# Side-chain replacements in a nanobody against RsfS

The site on ribosomal silencing factor RsfS from Bacteroidota posed a mixed chemical problem. Aromatic and aliphatic side chains lay among acidic residues and exposed backbone, so a binder had to cover a greasy surface without stranding polar groups away from water. Every structure here, and every gain, loss or tie, was estimated by computation rather than measured.

Target sequence: MIKKPKVADAQTLVKVINDSLLEKKGEDILILDLKKTGTSVCDYFVICTGKSETHVNTLAQYVEHNVQEVLKDKPWQKEGYENKEWILLDYVNVIVHVFQAKSRNFYRLEQLWADGEVIAI

Starting nanobody (VHH): QVQLQESGGGLVQPGGSLRLSCAASGRITSDNLVSWFRQAPGKEREFVAVARWSGDNTFYADSVQGRFTVSRDDAKNTVYLQMNSLKPEDTAVYYCAIGNLRRGPHRYDYWGQGTQVTVSA

The two are predicted to dock like this:
Amino acid sequence: MIKKPKVADAQTLVKVINDSLLEKKGEDILILDLKKTGTSVCDYFVICTGKSETHVNTLAQYVEHNVQEVLKDKPWQKEGYENKEWILLDYVNVIVHVFQAKSRNFYRLEQLWADGEVIAI
Amino acid sequence: QVQLQESGGGLVQPGGSLRLSCAASGRITSDNLVSWFRQAPGKEREFVAVARWSGDNTFYADSVQGRFTVSRDDAKNTVYLQMNSLKPEDTAVYYCAIGNLRRGPHRYDYWGQGTQVTVSA
């Protein structure tokens, strides 16, 4: 696993991401703390549902915009902008998933990571 | 790189059982998901089951819930799909695949070549 330097800690990043998703009316926002699961994937998942391809795209782009503006940080990797049914933003210690409802129901990340800790912000 | 080899397919009567094996060569980490897919002739490949490589959490497609079980043998680097109460509609080529949480739920980097399961009288 290759790690990149980051501008802010994971908790601060999660807050900016969550605020961005809320501002653009993201639905069913779920934050999972993965630190006690024994995984090395990342510290947090932030999962959100968008109503449409356009909404999924708006949510993800706004997250990128705000994270850049507020924290001067960029995703290490991003995927899914070509299909907009699901977009992934990888900030190393935080991974953001923005799905249309069909994709989110199909994979049920929260069920796979049920030993993760749900965070209320 | 990871290479996957499925085995254990065959011909079985309705109501019967089979256990498929997926042997992995190479390093698999807590970043990985292991999934089973199947493809019947003339149909799109469909999801069957997914499990984290580290941990006990699994998720099954509705069509197999309660009949199929995923298990793992870490010492042998092998994943199993126990298929019980088999039906003719379970007839397909079954594939195992390795995905990574950083690549999103629709991206599987490594696939086996498949093993045929045929359920007929």

Residues are numbered sequentially along each chain, not by an antibody convention. Each mutant was built on the running best, initially this nanobody.

## D31E and N57G

Asp31 in CDR1 lay against target Val41, while Asn57 in CDR2 touched target Leu112 and hydrogen-bonded to its backbone. The mutant outperformed the start in silico, and both replacements were kept. Glu31 still met Val41, but Gly57 lost the bond and only grazed Leu112, so the contacts did not explain the gain.

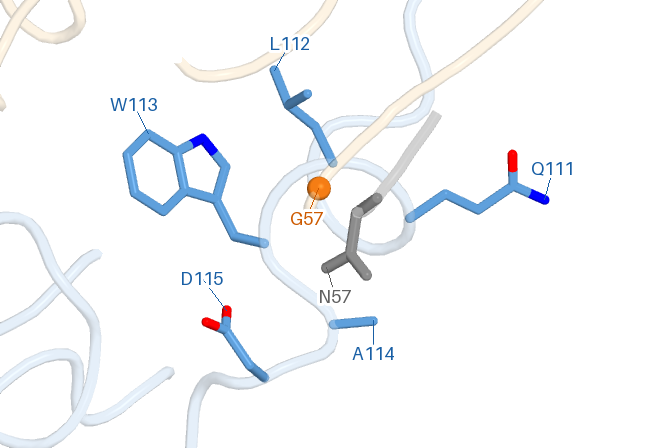
N57G beside target Gln111, Leu112 and Asp115, with the old side chain gray, the new residue orange and the target blue. The close-ups each come from a single predicted structure, whose polar contacts are dashed; the text goes by what most predictions agree on, which may be fewer bonds.

## E31M and G57L

Binder Glu31 rested on target Val41, and Gly57 hardly reached target Leu112. Making both hydrophobic was computed to be unfavorable. Met31 kept the Val41 contact and Leu57 met target Asp115, plausibly a poor partner for a nonpolar group. Binder Leu101 also lost contact with target Phe45.

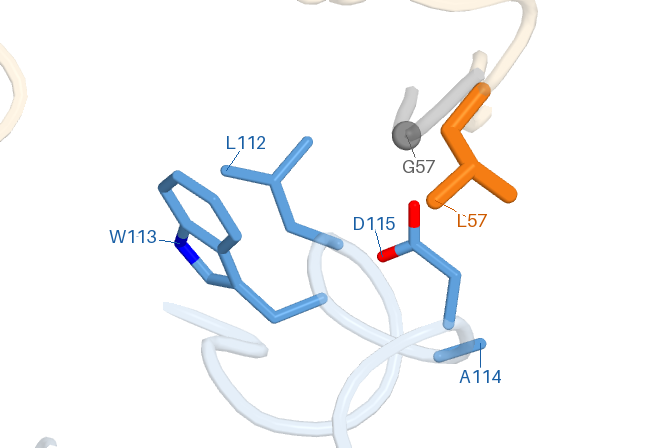
G57L near target Leu112 and Asp115.

## L101I and H106F

In CDR3, Leu101 contacted target Phe45 and Trp113, and His106 touched and hydrogen-bonded to target Tyr107. These replacements were expected to enhance affinity and entered the running best. Ile101 now met target His97, Leu109 and Trp113, Phe106 lay against target Trp86 and Tyr107, and binder Leu33 gained contact with Trp113. Better nonpolar fit probably helped, though neither replacement could be credited alone.

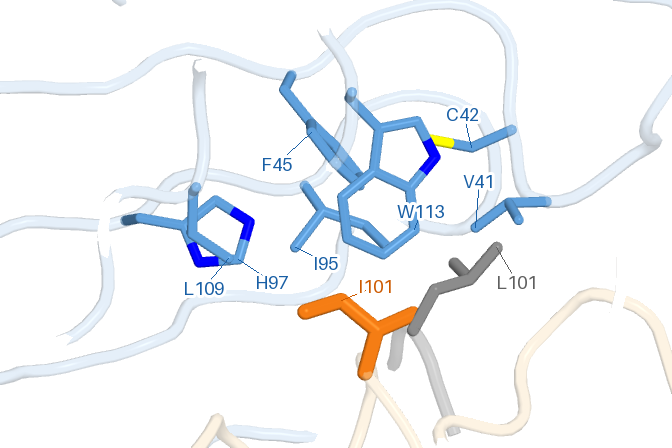
L101I among target Phe45, His97, Leu109 and Trp113.

## S30H and L33I

In CDR1, Ser30 skimmed the target loop from Thr39 to Val41, and Leu33 leaned on target Trp113. This mutant underperformed in silico. His30 reached Thr39 and Val41 and Ile33 retained Trp113, but binder Ile101 lost target His97. The added loop contact may have come at the expense of CDR3's fit.

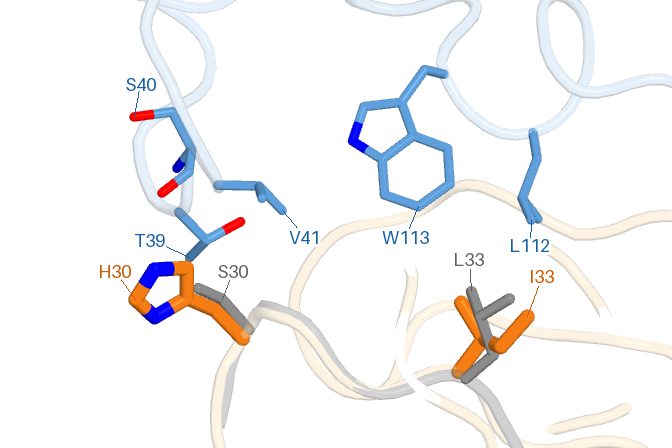
S30H and L33I with target Thr39, Val41 and Trp113.

## T29S and F106G

Thr29 in CDR1 had no stable partner, whereas Phe106 in CDR3 sat against target Trp86 and Tyr107. The pair was computed to be favorable and was carried forward. Ser29 remained unengaged and Gly106 only brushed Tyr107. However, binder Ser30 gained contact with target Thr39 and a hydrogen bond to the Ser40 backbone, and binder Phe59 reached target Leu112. Removing the ring may have let the other loops settle closer.

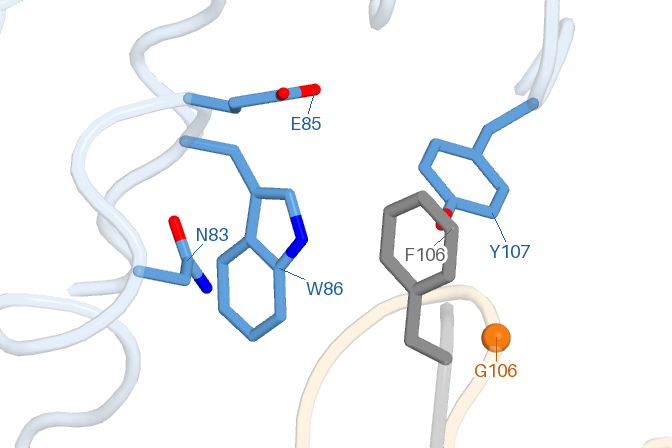
F106G beside target Trp86 and Tyr107.

## G57S and P105S

Binder Gly57 lightly touched target Gln111 and Leu112, while Pro105 in CDR3 nestled among target Trp86, Phe99 and Tyr107. The two serines were expected to reduce affinity sharply. Ser57 hydrogen-bonded to the Leu112 backbone, but Ser105 made only glancing contacts, and binder Ser30 lost its hold. A small polar side chain was probably a poor substitute for proline's ring against aromatic faces.

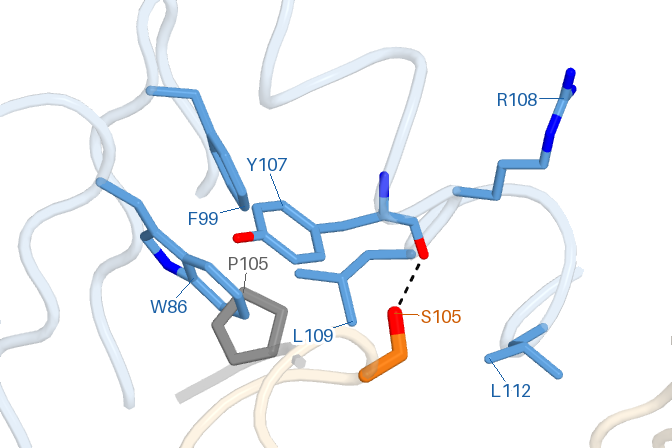
P105S among target Trp86, Phe99 and Tyr107.

## L33V and P105T

Binder Leu33 covered target Leu112 and Trp113, and Pro105 occupied the target's aromatic cluster. The mutant underperformed the running best by a wide margin in silico. Val33 scarcely reached Leu112, Thr105 held only target Trp86, and binder Arg52 lost its bond to the Leu112 backbone. Thinner packing at both patches was the likely cost.

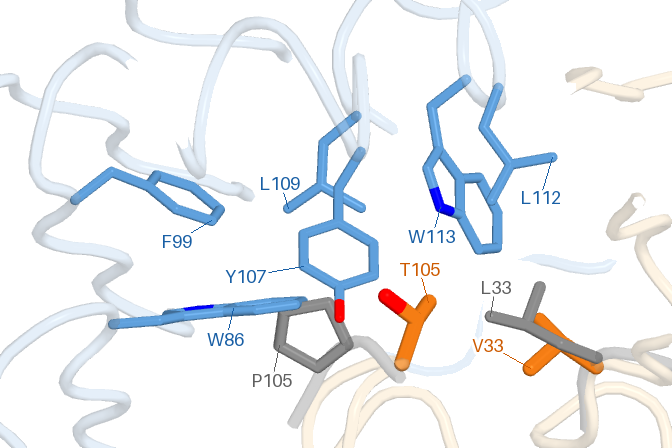
P105T and L33V with target Trp86, Tyr107, Leu112 and Trp113.

## R52L and S54Y

In CDR2, Arg52 lay across target Leu112 and Trp113, bonded to the Leu112 backbone and formed a salt bridge with target Asp115. Ser54 touched target Thr39. Together the replacements were computed to be strongly unfavorable. Leu52 retained only Trp113, and Tyr54 made little contact with Thr39. Leucine could supply neither of arginine's polar interactions, which probably contributed.

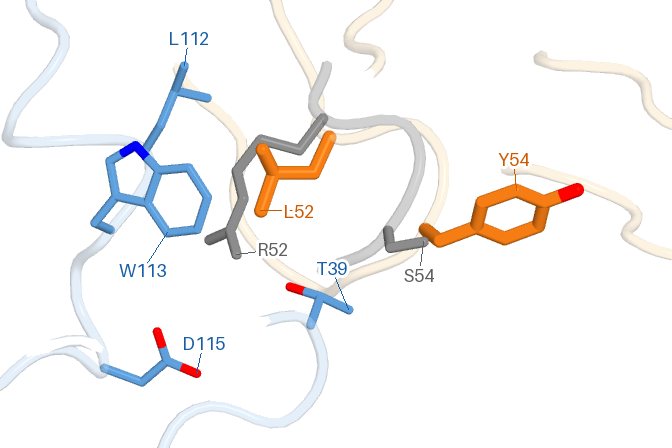
R52L and S54Y near target Thr39, Leu112, Trp113 and Asp115.

## G57P and G106D

Both binder glycines made faint contacts, Gly57 with target Gln111 and Leu112 and Gly106 with target Tyr107. A large reduction in affinity was expected for this mutant. Pro57 met Leu112, Asp106 found no steady partner, and the backbone of binder Thr58 lost its bond to Gln111. Proline may have constrained CDR2, and aspartate may have been ill suited to an already acidic site.

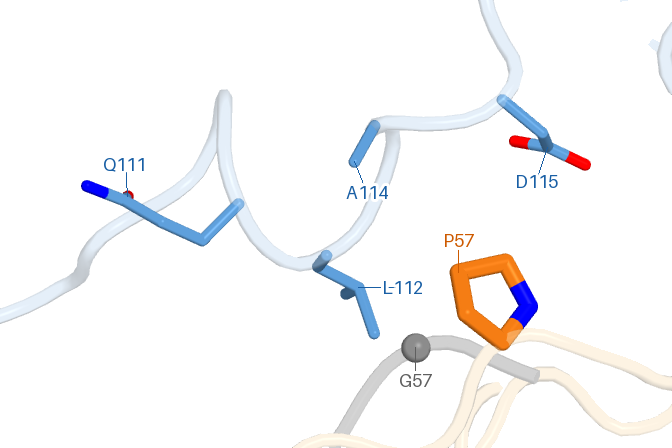
G57P beside target Gln111 and Leu112.

## L33N and I101L

Binder Leu33 and Ile101 shared target Trp113, with the former also touching target Leu112 and the latter His97 and Leu109. In silico, the mutant underperformed heavily. Asn33 made no lasting contact, and Leu101 kept Trp113 but exchanged His97 and Leu109 for target Val41. The nonpolar packing around the tryptophan appeared to loosen from both sides.

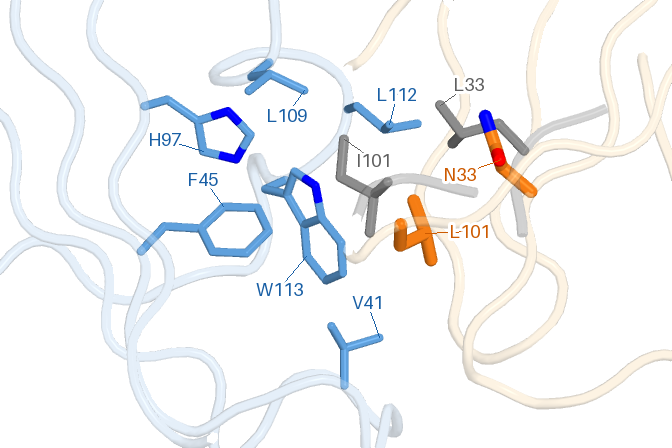
I101L and L33N with target Val41, His97, Leu109 and Trp113.

## G57N and P105G

Binder Gly57, on the fringe of target Gln111 and Leu112, reverted to asparagine, and glycine replaced the Pro105 that sat against target Trp86, Phe99 and Tyr107. The combination was computed to be highly unfavorable. Asn57 recovered its bond to the Leu112 backbone, and Gly105 made a backbone-to-backbone bond with Trp86. These bonds apparently could not offset the lost proline packing and the bonds lost by binder Ser30 and Thr58.

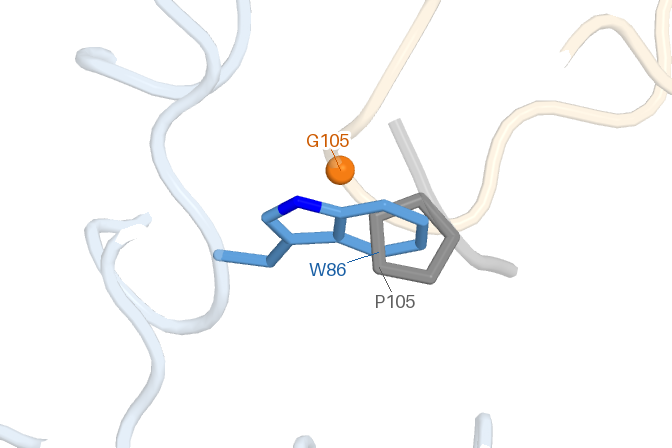
P105G beside target Trp86, with the old binder laid onto the new pose.

## L33F and R52L

Binder Leu33 and Arg52 both rested on target Leu112 and Trp113, and the arginine also paired with target Asp115. Replacing them was expected to reduce affinity greatly. Phe33 found no stable contact despite its size, while Leu52 touched both hydrophobic residues without the salt bridge or hydrogen bond. This suggested that nonpolar bulk alone was insufficient here.

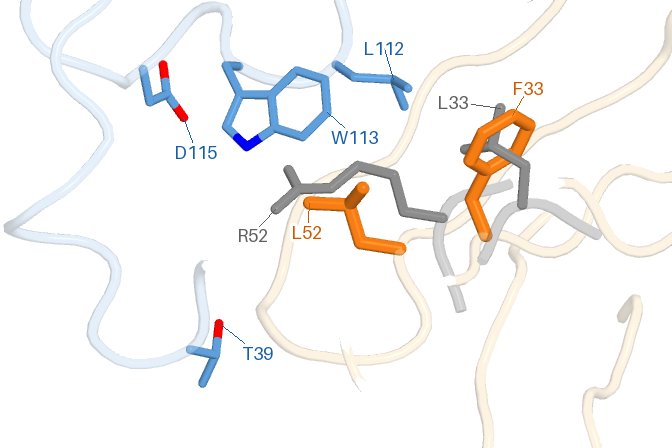
R52L and L33F near target Leu112, Trp113 and Asp115.

## I101R and R103F

In CDR3, Ile101 fitted against target His97, Leu109 and Trp113, while Arg103 grazed target Gln77, Glu79 and Trp86. The mutant underperformed severely in silico and could not be placed reliably on the target. No new contacts could be read, although burying a charge at position 101 was a plausible cause.

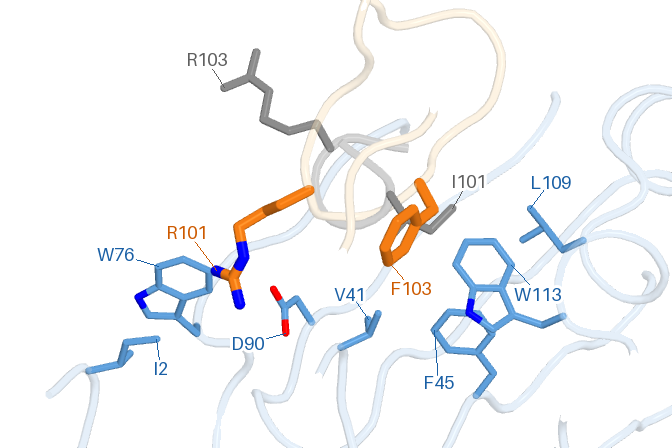
I101R and R103F laid onto the earlier design's pose, near target Phe45, Trp76, Asp90 and Trp113.

## E31D and F59M

Binder Glu31 by now only brushed target Val41, and Phe59 in CDR2 contacted target Tyr107, Arg108 and Leu112. The pair was computed to be roughly neutral, and the running best stood. Asp31 stayed peripheral, and Met59 kept Tyr107 and Arg108 while trading Leu112 for target Gln111, so methionine seemed an adequate stand-in. Binder Ser30 lost its contacts here too, suggesting that they were dispensable.

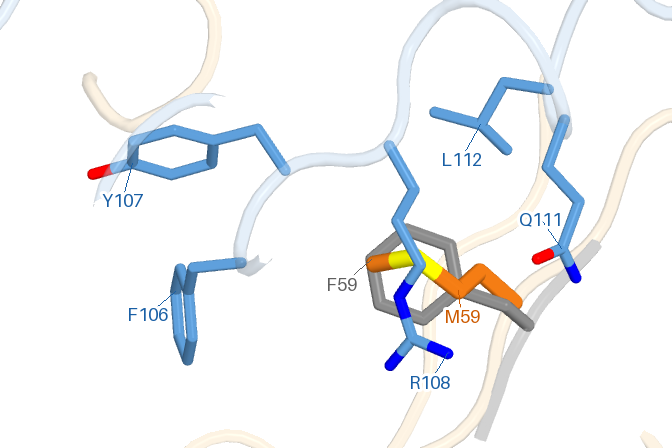
F59M beside target Tyr107, Arg108, Gln111 and Leu112.

## I101L and G104A

Binder Ile101 engaged target His97, Leu109 and Trp113, and Gly104 passed lightly over target Trp86 and Leu88. These replacements proved very unfavorable in the computation. Ala104 touched target Glu79 and Trp86 and bonded to Glu79 through its backbone, while Leu101 met target Phe45 and Trp113. Leucine's failure to engage His97 and Leu109 again offered an explanation, though the added methyl might also have strained CDR3.

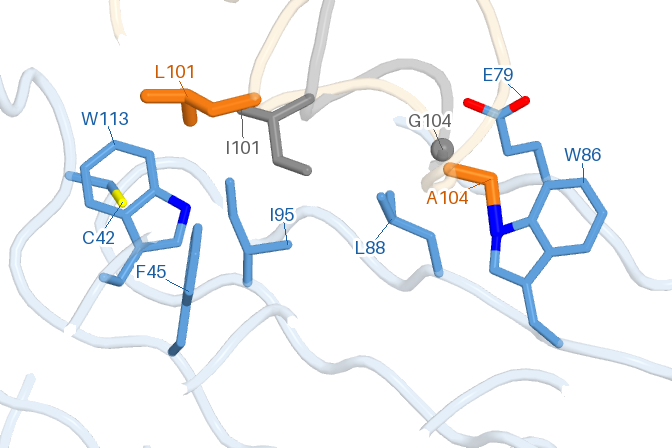
I101L and G104A with target Phe45, Glu79, Trp86 and Trp113.

## G57E and I101R

Charged residues replaced binder Gly57, at the edge of target Gln111 and Leu112, and Ile101, which lay against target His97, Leu109 and Trp113. The mutant was expected to reduce affinity steeply, and no trustworthy pose emerged. Both mutants carrying Arg101 behaved this way, pointing to charge in a nonpolar patch, although Glu57 might also have been repelled by target Asp115.

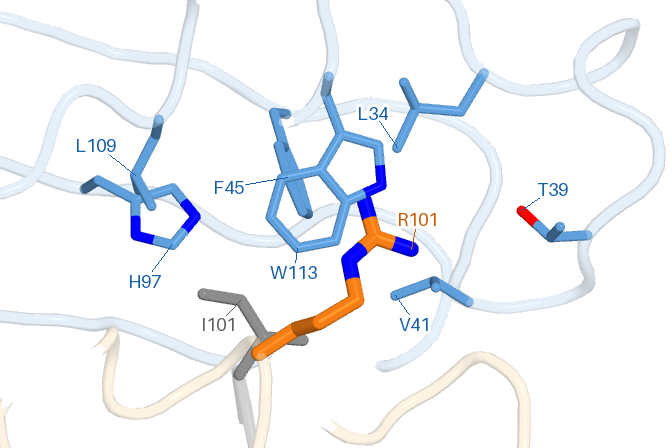
I101R laid onto the earlier design's pose, among target Phe45, His97, Leu109 and Trp113.

## The final design and the site's preferences

The best design overall carried T29S, D31E, N57G, L101I and H106G, the last by way of phenylalanine. It far outperformed the start in silico, and its interface was predicted with confidence.

Final sequence: QVQLQESGGGLVQPGGSLRLSCAASGRISSENLVSWFRQAPGKEREFVAVARWSGDGTFYADSVQGRFTVSRDDAKNTVYLQMNSLKPEDTAVYYCAIGNIRRGPGRYDYWGQGTQVTVSA

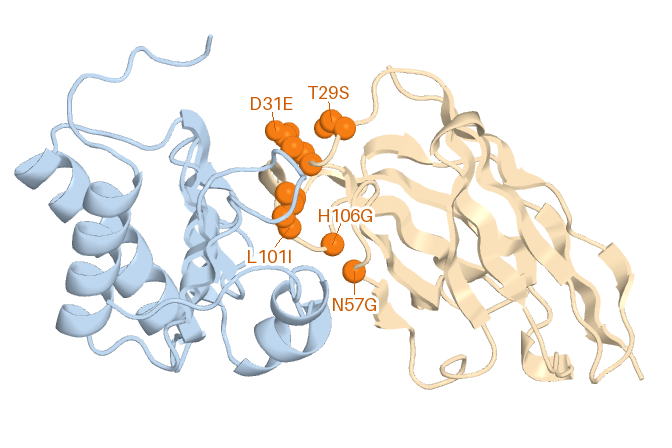
The final complex, with the target pale blue, the binder pale orange and side chains that differ from the start as orange spheres.

The predictions favored closely fitted nonpolar side chains at three binder positions: Leu33 on target Leu112 and Trp113, Ile101 against target His97, Leu109 and Trp113, and Pro105 among target Trp86, Phe99 and Tyr107. Binder arginines answered the target's acids, with Arg52 pairing with Asp115, Arg102 with Asp90, and Arg107 with Glu79 and Glu82, though the last two arginines were never varied. Glycine was favored at binder positions 57 and 106, while positions 31 and 59 appeared more tolerant.

Because replacements always came in pairs, these single-position preferences remained inferences. On the binder, the predictions favored avoiding arginine or leucine at 101, leucine at 52, small polar residues or glycine at 105, and changes of shape or polarity at 33, even when the mutant gained a hydrogen bond elsewhere.